# Nanobody recognition of a PqqD family protein

The target is a PqqD family protein, or one domain of it.

Target sequence: MVMSTLVFPTRTNVRWDKNENGLITIFQEKKLGSFEKRISKIFGAPTEVKRPLDEMNSALWLLMDGTNNLSQIIAILDDLFAEKIAPAPERISKSIAEFRNLGLVDLVKHP

Starting nanobody, numbered sequentially along the chain: DVQLVESGGGLVQPGGSLRLSCAASESIFSTNSMAWYRQGPGEQRELVAVIFVDGDTIYADSVKGRFTISRDNAKNMVYLLMSNLRPEDTAVYYCNRLFREPWGQGTQVTVSS

The two are predicted to dock like this:
Amino acid sequence: MVMSTLVFPTRTNVRWDKNENGLITIFQEKKLGSFEKRISKIFGAPTEVKRPLDEMNSALWLLMDGTNNLSQIIAILDDLFAEKIAPAPERISKSIAEFRNLGLVDLVKHP
Amino acid sequence: DVQLVESGGGLVQPGGSLRLSCAASESIFSTNSMAWYRQGPGEQRELVAVIFVDGDTIYADSVKGRFTISRDNAKNMVYLLMSNLRPEDTAVYYCNRLFREPWGQGTQVTVSS
Repeated sequence: MVMSTLVFPTRTNVRWDKNENGLITIFQEKKLGSFEKRISKIFGAPTEVKRPLDEMNSALWLLMDGTNNLSQIIAILDDLFAEKIAPAPERISKSIAEFRNLGLVDLVKHP
Repeated sequence: DVQLVESGGGLVQPGGSLRLSCAASESIFSTNSMAWYRQGPGEQRELVAVIFVDGDTIYADSVKGRFTISRDNAKNMVYLLMSNLRPEDTAVYYCNRLFREPWGQGTQVTVSS
């Protein structure tokens, strides 16, 4: 059994910015084959996907700095957003799973 | 164990301002996210503000726009500037790393007319 106190959701080394309102935008490289890369370069098309995050996911992103376990992240966000994210464990776990599926977050386990 | 000392509390009128300070016995602020919590009479301790290692901040809705958390890593200090204080802000204020023991004694803030 993986205990939520032993799992530390941790953002990867992707580029991201925080604006003046505290909202995060993630910049992720597109997964393009050799042909698509050549076409994009020829036409000057961007090779990055911009992923703007809402308020809750921006706070979540900041908390996933490698120092907080899953239980702590859930508790902090529940405290900060209350009814806006109820039920918090399901909402937050789903967001983390989406980040992981996109290759933006790793689930680091500590003994 | 890390020892935490909060200071700067006091009695203030509604609408007033206070600046709370937090010092630690060890140099931990540059490598840890820090937070201010508060506990009102008969209430559970609640999170007020978080400051991350890189300086980013998050606030509880009840204090957003009125409170500012900051840190000075060179002085090993964390601050909470409280503005436009309300009677509901009356509490003992604590600083700590997120979800860590032990707690300091806190500093009392009382907002009363």

The structures are computed rather than measured, and each gain or loss in binding reflects a model's judgment of the predicted interface.

## F52Y + Y59K

The starting nanobody serves as the template, the best design so far, and this design alters its CDR2 loop. F52Y adds a hydroxyl to an aromatic ring, while Y59K trades a ring for a flexible, positively charged chain. The template has no reliable placement on the target, so neither old residue has assignable contacts.

Predicted affinity is lower. The variant cannot be placed reliably either, which leaves no structural explanation, and both changes are dropped.

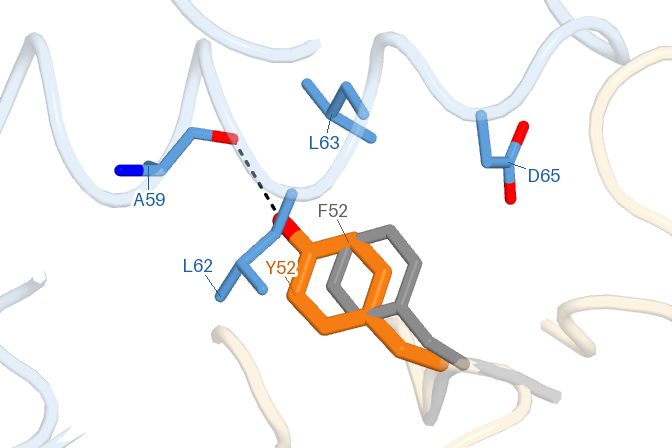
F52Y is shown near target residues A59, L62, L63 and D65, with the old side chain in gray, the new one in orange and the target's residues in blue. Dashes in these pictures mark polar contacts in a single prediction; the text follows the consensus of the predictions, so the two can differ.

## D56N + T57Y

In CDR2, D56N replaces a carboxylate with a neutral amide, and T57Y replaces a small side chain branched at its β-carbon with a large aromatic one. Neither old residue has a defined partner.

This design is predicted to bind far more tightly, and it becomes the template. A well-defined complex appears, in which nanobody N56 rests against L62 on a target helix and the main chain of Y57 hydrogen-bonds to K18 on a target strand. Removing a charge beside a leucine may make burial easier, and removing the branch may help the backbone reach K18. The two changes arrive together, so neither can take the credit alone.

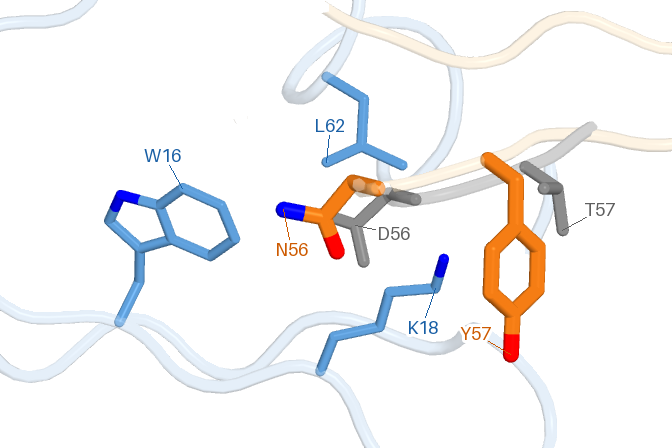
D56N + T57Y is shown with target residues W16, K18 and L62.

## D54N + Y59N

Nanobody D54 forms a salt bridge with R11 on a target strand, whereas Y59 only grazes the target's L80. Both of these CDR2 residues become asparagine.

The pair is computed to be strongly unfavorable and is not kept. The nanobody no longer settles into a dependable position. Asparagine has nearly the shape of aspartate but lacks its charge, so a lost attraction to R11 is a plausible cause, although removing the ring at 59 may also contribute.

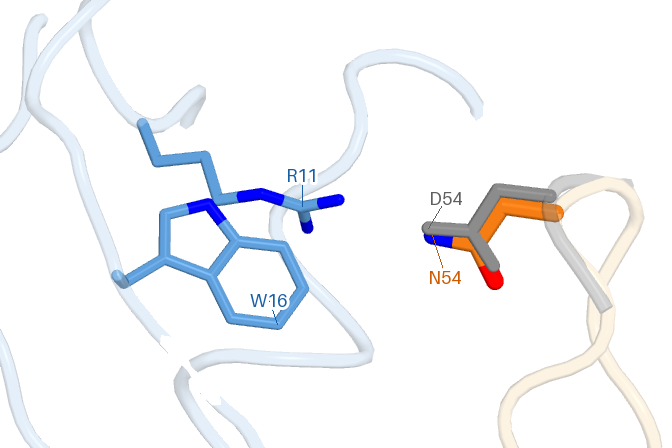
D54N is shown with target residues R11 and W16.

## Y57I

Y57 of the nanobody holds the target's K18 through a main-chain hydrogen bond. This design puts isoleucine in its place.

Predicted affinity falls sharply, the placement becomes uncertain, and the template keeps its tyrosine. A bond made by the backbone might seem indifferent to the side chain, but side chains influence which shapes a backbone adopts. Isoleucine is β-branched, like the original threonine, and that bulk close to the main chain may disturb the approach to K18.

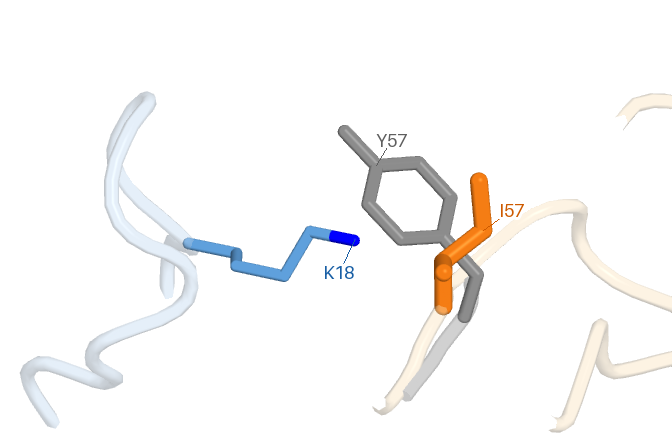
Y57I is shown beside target residue K18.

## F99V

In CDR3, the ring of F99 lies against Q72, A75 and I76 on a target helix. Valine keeps the position hydrophobic while making it much smaller.

The design is predicted to bind more tightly and is adopted as the template. V99 still meets the target's Q72 and I76 but no longer reaches A75. The contacts alone do not explain the gain. One possibility is that an aliphatic group sits more comfortably against this helix than a broad, rigid ring.

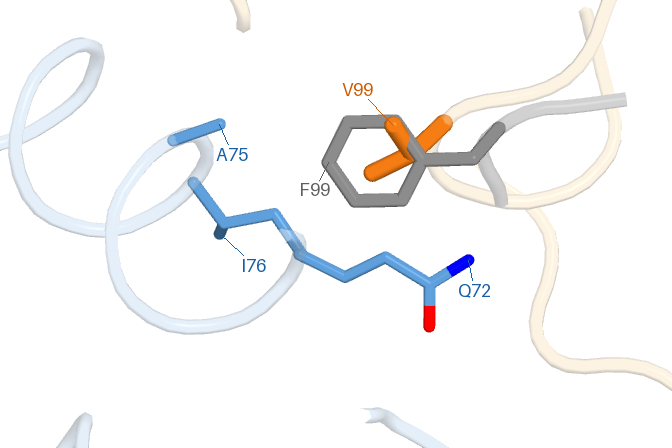
F99V is shown with target residues Q72, A75 and I76.

## I58F

Nanobody I58, in CDR2, nestles against a hydrophobic patch formed by the target's helical residues A59, L62 and L80. Phenylalanine offers this patch a larger, flatter surface.

Predicted affinity is much lower, so I58 stays. F58 retains the target's A59 and L80 but exchanges L62 for E55. Nanobody N56 gains contact with K18, while framework residue L47 loses its main-chain hydrogen bond to the target's D79. These effects at a distance suggest that the ring fits poorly and shifts the nanobody on the surface.

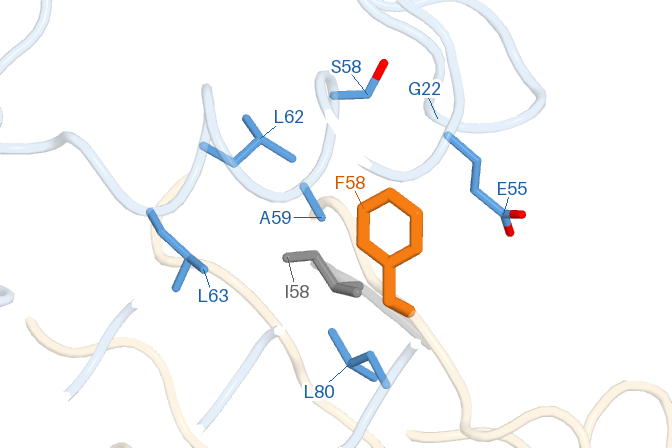
I58F is shown among target residues that include E55, A59, L62 and L80.

## Y57M

Methionine, which is long, flexible and unbranched, replaces the CDR2 tyrosine whose backbone bonds to the target's K18.

Predicted affinity is essentially unchanged, and the template remains as it is. M57 makes only glancing contact with the target's K18 and L62, and the main-chain bond is gone. Its neighbor N56 now hydrogen-bonds to K18, which may compensate. An aromatic ring therefore seems dispensable at 57, and the contrast with isoleucine points to side-chain shape more than hydrophobicity.

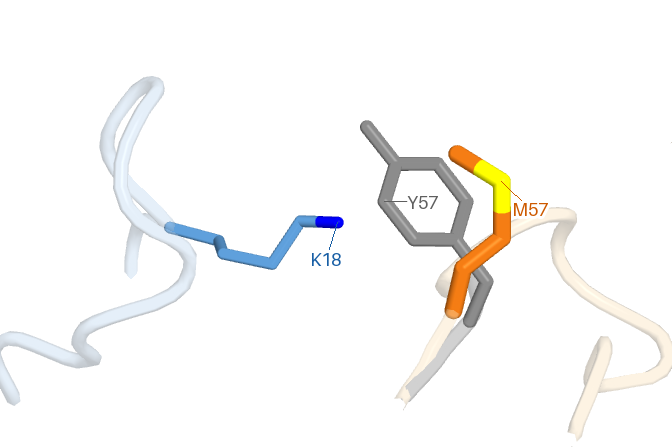
Y57M is shown beside target residue K18.

## N56S

Nanobody N56 leans on the target's L62. Serine keeps this CDR2 position neutral and polar but shortens it.

This change is computed to be highly unfavorable and is discarded. S56 touches both K18 and L62 of the target, yet nanobody L47 loses its backbone bond to D79. The local contacts give no clear reason for so large a penalty. Asparagine may fill the space in a way that keeps the rest of the interface aligned.

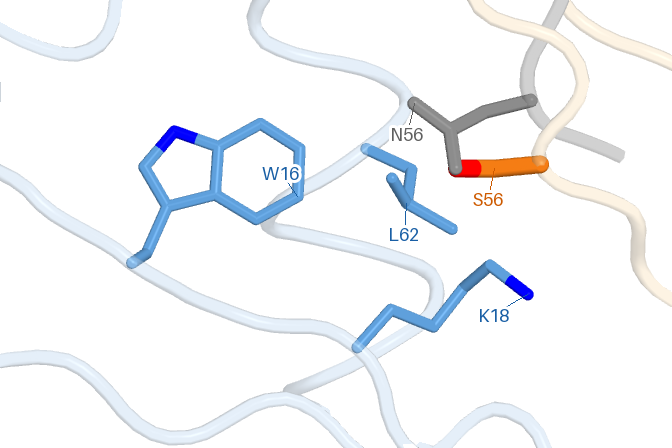
N56S is shown with target residues W16, K18 and L62.

## Y57S + Y59D

Both of these CDR2 tyrosines give way to small polar residues, one of them charged. In the template, Y57 bonds through its backbone to the target's K18, and Y59 brushes L80.

The design is predicted to bind more weakly and is set aside. S57 preserves the bond to K18, and D59 still brushes L80, so the contacts hardly distinguish it from the template. The added negative charge or the loss of aromatic bulk could be responsible, but their effects cannot be separated.

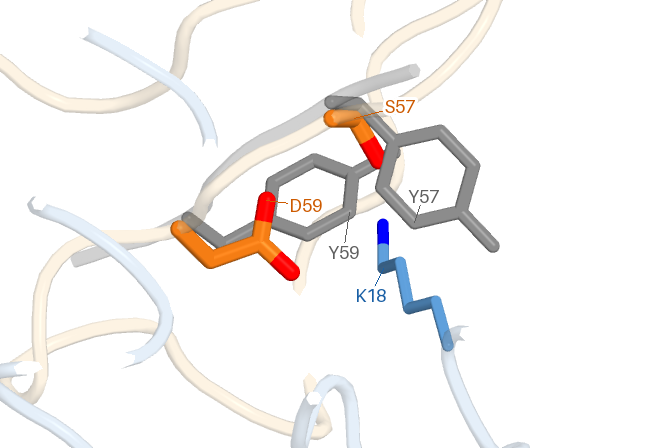
Y57S + Y59D is shown with target residue K18.

## F52N + Y57T + V99F

Nanobody F52 covers L62 and L63 on a target helix, Y57 bonds to K18, and V99 meets Q72 and I76. This design makes position 52 small and polar and restores the starting residues at 57 and 99.

Predicted affinity drops steeply, and the template is retained. No trustworthy binding mode remains. Each change is suspect: asparagine removes hydrophobic cover from the leucines, threonine brings back a β-branch, and phenylalanine reverses an earlier predicted gain.

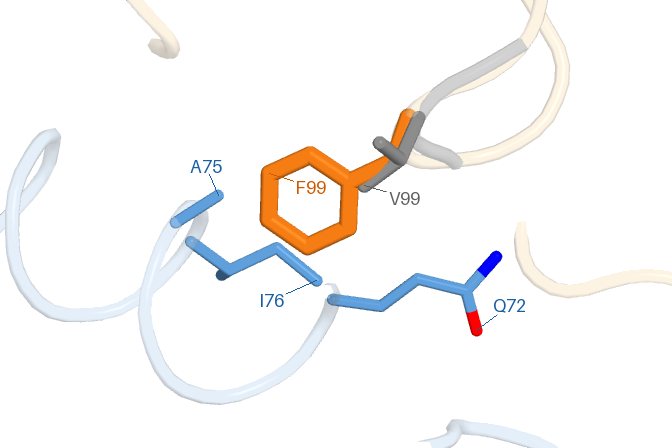
V99F is shown near target residues Q72, A75 and I76, with the variant laid onto the earlier design's pose.

## Y57N + I58V + Y59W

Three consecutive CDR2 residues change together. Y57 supplies the backbone bond to the target's K18, I58 sits on A59, L62 and L80, and Y59 lightly touches L80.

The combination is predicted to bind much more weakly and is not carried forward. N57 only skims the target's K18 and L62, V58 loses L62, and W59 gains no firmer hold on L80. Nanobody L47 picks up contact with I76 but forfeits its bond to D79. Valine may be too short for the patch, since I58F also loses L62 and the D79 bond, though the other changes may share the blame.

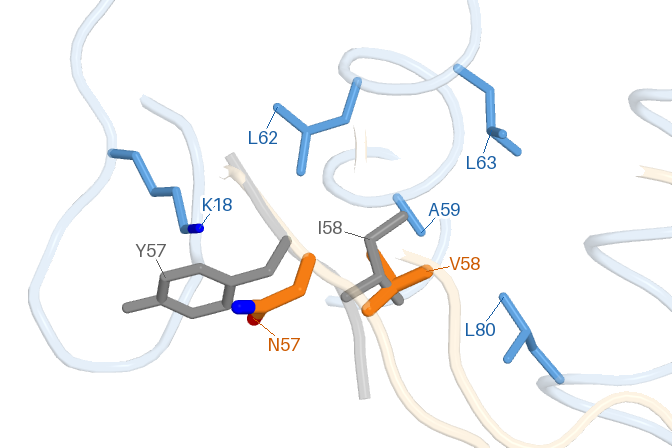
The I58V and Y57N changes are shown with target residues K18, A59, L62, L63 and L80.

## D54G + L98F

D54 in CDR2 pairs with the target's R11, and L98 in CDR3 rests on the target's I76. Glycine removes the first side chain entirely, while phenylalanine enlarges the second.

Computed affinity is far lower, and neither change is kept. The model cannot position this variant with confidence. Both designs that remove the charge at 54 fare badly, consistent with a useful salt bridge, but each carries a second change. Here the ring at 98 might also crowd the target helix.

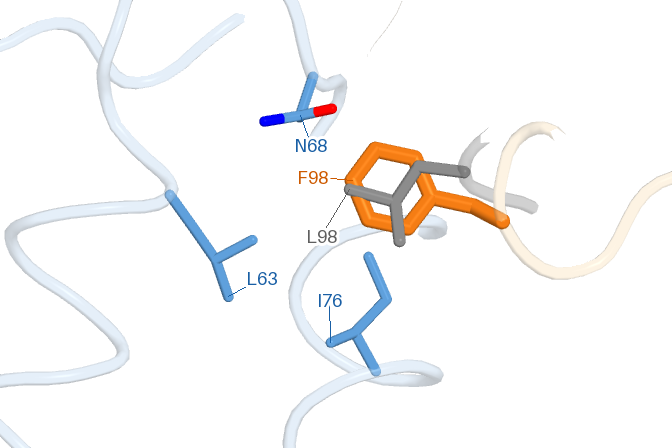
L98F is shown with target residues L63, N68 and I76.

## F52W

The CDR2 residue F52 lies across the target's L62 and L63. Tryptophan brings a larger ring system and a hydrogen-bond donor.

The exchange is computed to be very unfavorable, so phenylalanine stays. W52 keeps both leucine contacts and even adds a hydrogen bond to the backbone of the target's L62. Elsewhere, nanobody D54 loses its salt bridge to R11, and V99 loses contact with Q72. The larger ring probably displaces the nanobody enough to outweigh the local gain.

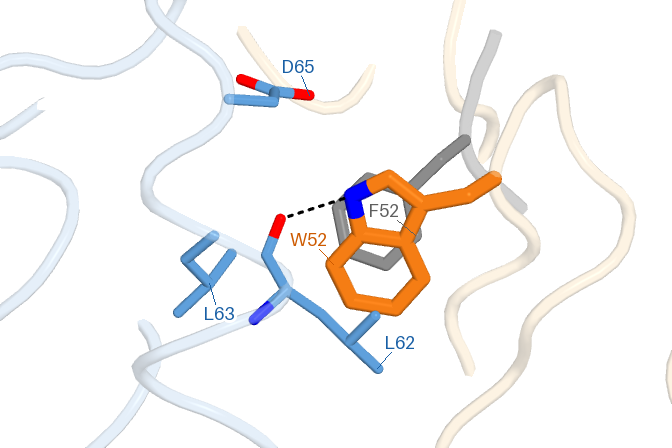
F52W is shown with target residues L62, L63 and D65.

## F52Y

Tyrosine is now tested alone at nanobody position 52, adding just a hydroxyl to the ring that covers the target's L62 and L63.

Predicted affinity is much lower, the complex loses its defined arrangement, and the template is unchanged. The hydroxyl may lack room, or it may be buried without a partner. Taken with the tryptophan and asparagine designs, this suggests a site that is selective for both the size and the nonpolar character of phenylalanine.

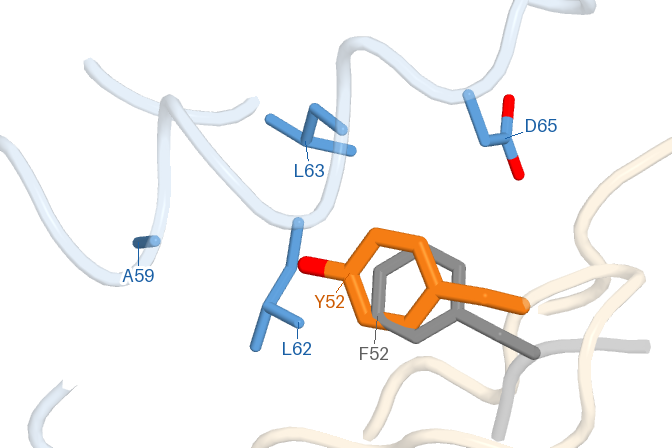
F52Y is shown near target residues A59, L62, L63 and D65.

## Y57N + I58L + V99L

In CDR2, Y57 bonds to the target's K18 and I58 contacts A59, L62 and L80. In CDR3, V99 touches Q72 and I76. This design places asparagine at 57 and leucine at the other two positions.

Predicted affinity is higher, and the design becomes the template. N57 maintains the backbone bond to K18. L58 holds A59 and L62 but releases L80, and L99 keeps I76 but releases Q72. Nanobody R100 now hydrogen-bonds to a target loop, at N68 and the backbone of T67.

These new bonds may account for the gain, perhaps because leucine at 99 repositions its neighbor, but no change is isolated. N57 also appears in the much less favorable design containing V58 and W59, showing how strongly an outcome depends on the accompanying residues.

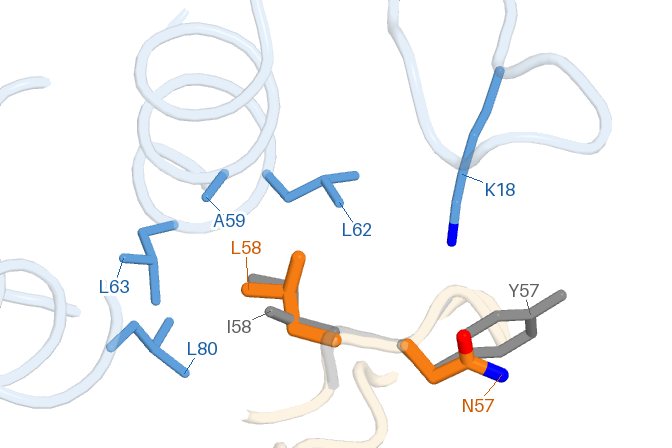
The I58L and Y57N changes are shown with target residues K18, A59, L62, L63 and L80.

## S33F + Y59D + R100L

Each CDR loop receives a change. Nanobody S33 in CDR1 just reaches the target's D65, Y59 in CDR2 grazes L80, and R100 in CDR3 bonds to T67 and N68.

This design is predicted to bind far more weakly and is dropped. Its position on the target is uncertain. Leucine cannot reproduce arginine's side-chain hydrogen bonds, a likely cost. A bulky ring near D65 and a new charge at 59 may add to the penalty.

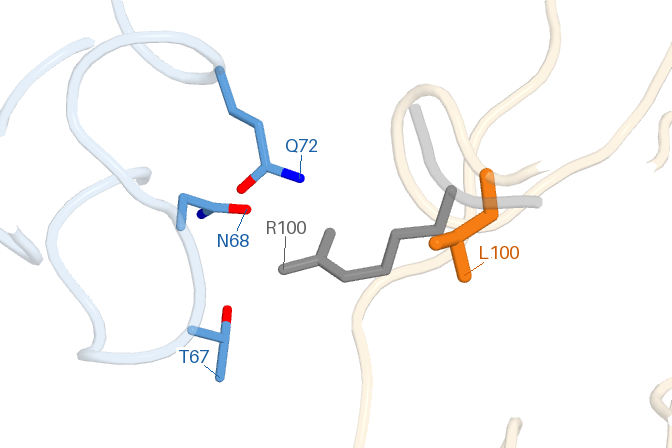
R100L is shown near target residues T67, N68 and Q72, with the variant laid onto the earlier design's pose.

## L58N

Nanobody L58 sits against the target's A59 and L62. Asparagine has a similar branched outline but ends in a polar amide.

Predicted affinity declines sharply, no reliable complex emerges, and leucine is retained. With size roughly conserved, polarity is the likely cause: the amide would give up water for a surface that offers little hydrogen bonding in return.

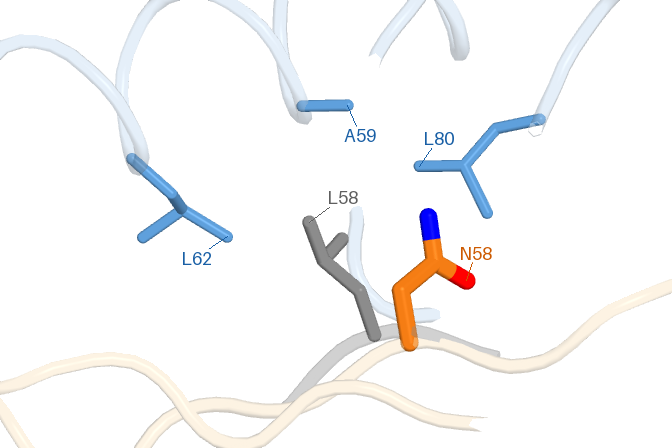
L58N is shown with target residues A59, L62 and L80.

## The resulting nanobody

The best design overall is the template produced by Y57N + I58L + V99L. It differs from the start by D56N + T57N + I58L + F99L, has a confidently modelled interface, and is predicted to bind far more tightly.

Final sequence: DVQLVESGGGLVQPGGSLRLSCAASESIFSTNSMAWYRQGPGEQRELVAVIFVDGNNLYADSVKGRFTISRDNAKNMVYLLMSNLRPEDTAVYYCNRLLREPWGQGTQVTVSS

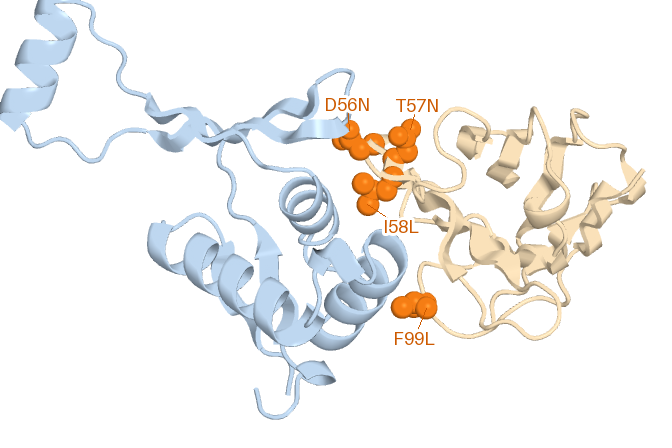
The final complex is shown with the target in pale blue, the nanobody in pale orange and the side chains that differ from the start as orange spheres.

## What the target wants from a binder

The predictions favor closely fitted hydrophobic side chains on the target's helices. Phenylalanine at nanobody position 52 covers L62 and L63, and leucine or isoleucine at 58 suits A59 and L62. In CDR3, leucines at 98 and 99 meet I76, and valine at 99 also fares better than phenylalanine.

Polar contacts surround this core. The predictions prefer asparagine to serine at nanobody position 56, beside the target's K18 and L62. Position 57 usually bonds to K18 through its backbone and accepts tyrosine, methionine or, in a suitable context, asparagine. Arginine at 100 reaches the target's T67 and N68. Aspartate at 54 appears worth keeping, although it is never changed alone and its bridge to R11 is not among the final contacts.

The framework also contributes, though none of its contacts is tested directly. Nanobody L47 lies against the target's D79 and L80, and its backbone bond to D79 is lost in several designs with much lower predicted affinity. Nanobody D61 and K64 form salt bridges with the target's K84 and E55, respectively. Like charges remain close where nanobody E46 approaches D79 and D61 approaches E55.

The predictions disfavor larger or more polar residues at 52, β-branching at 57, and an aromatic ring or polar amide at 58. They favor side chains that fit their own site while leaving the rest of the interface in place.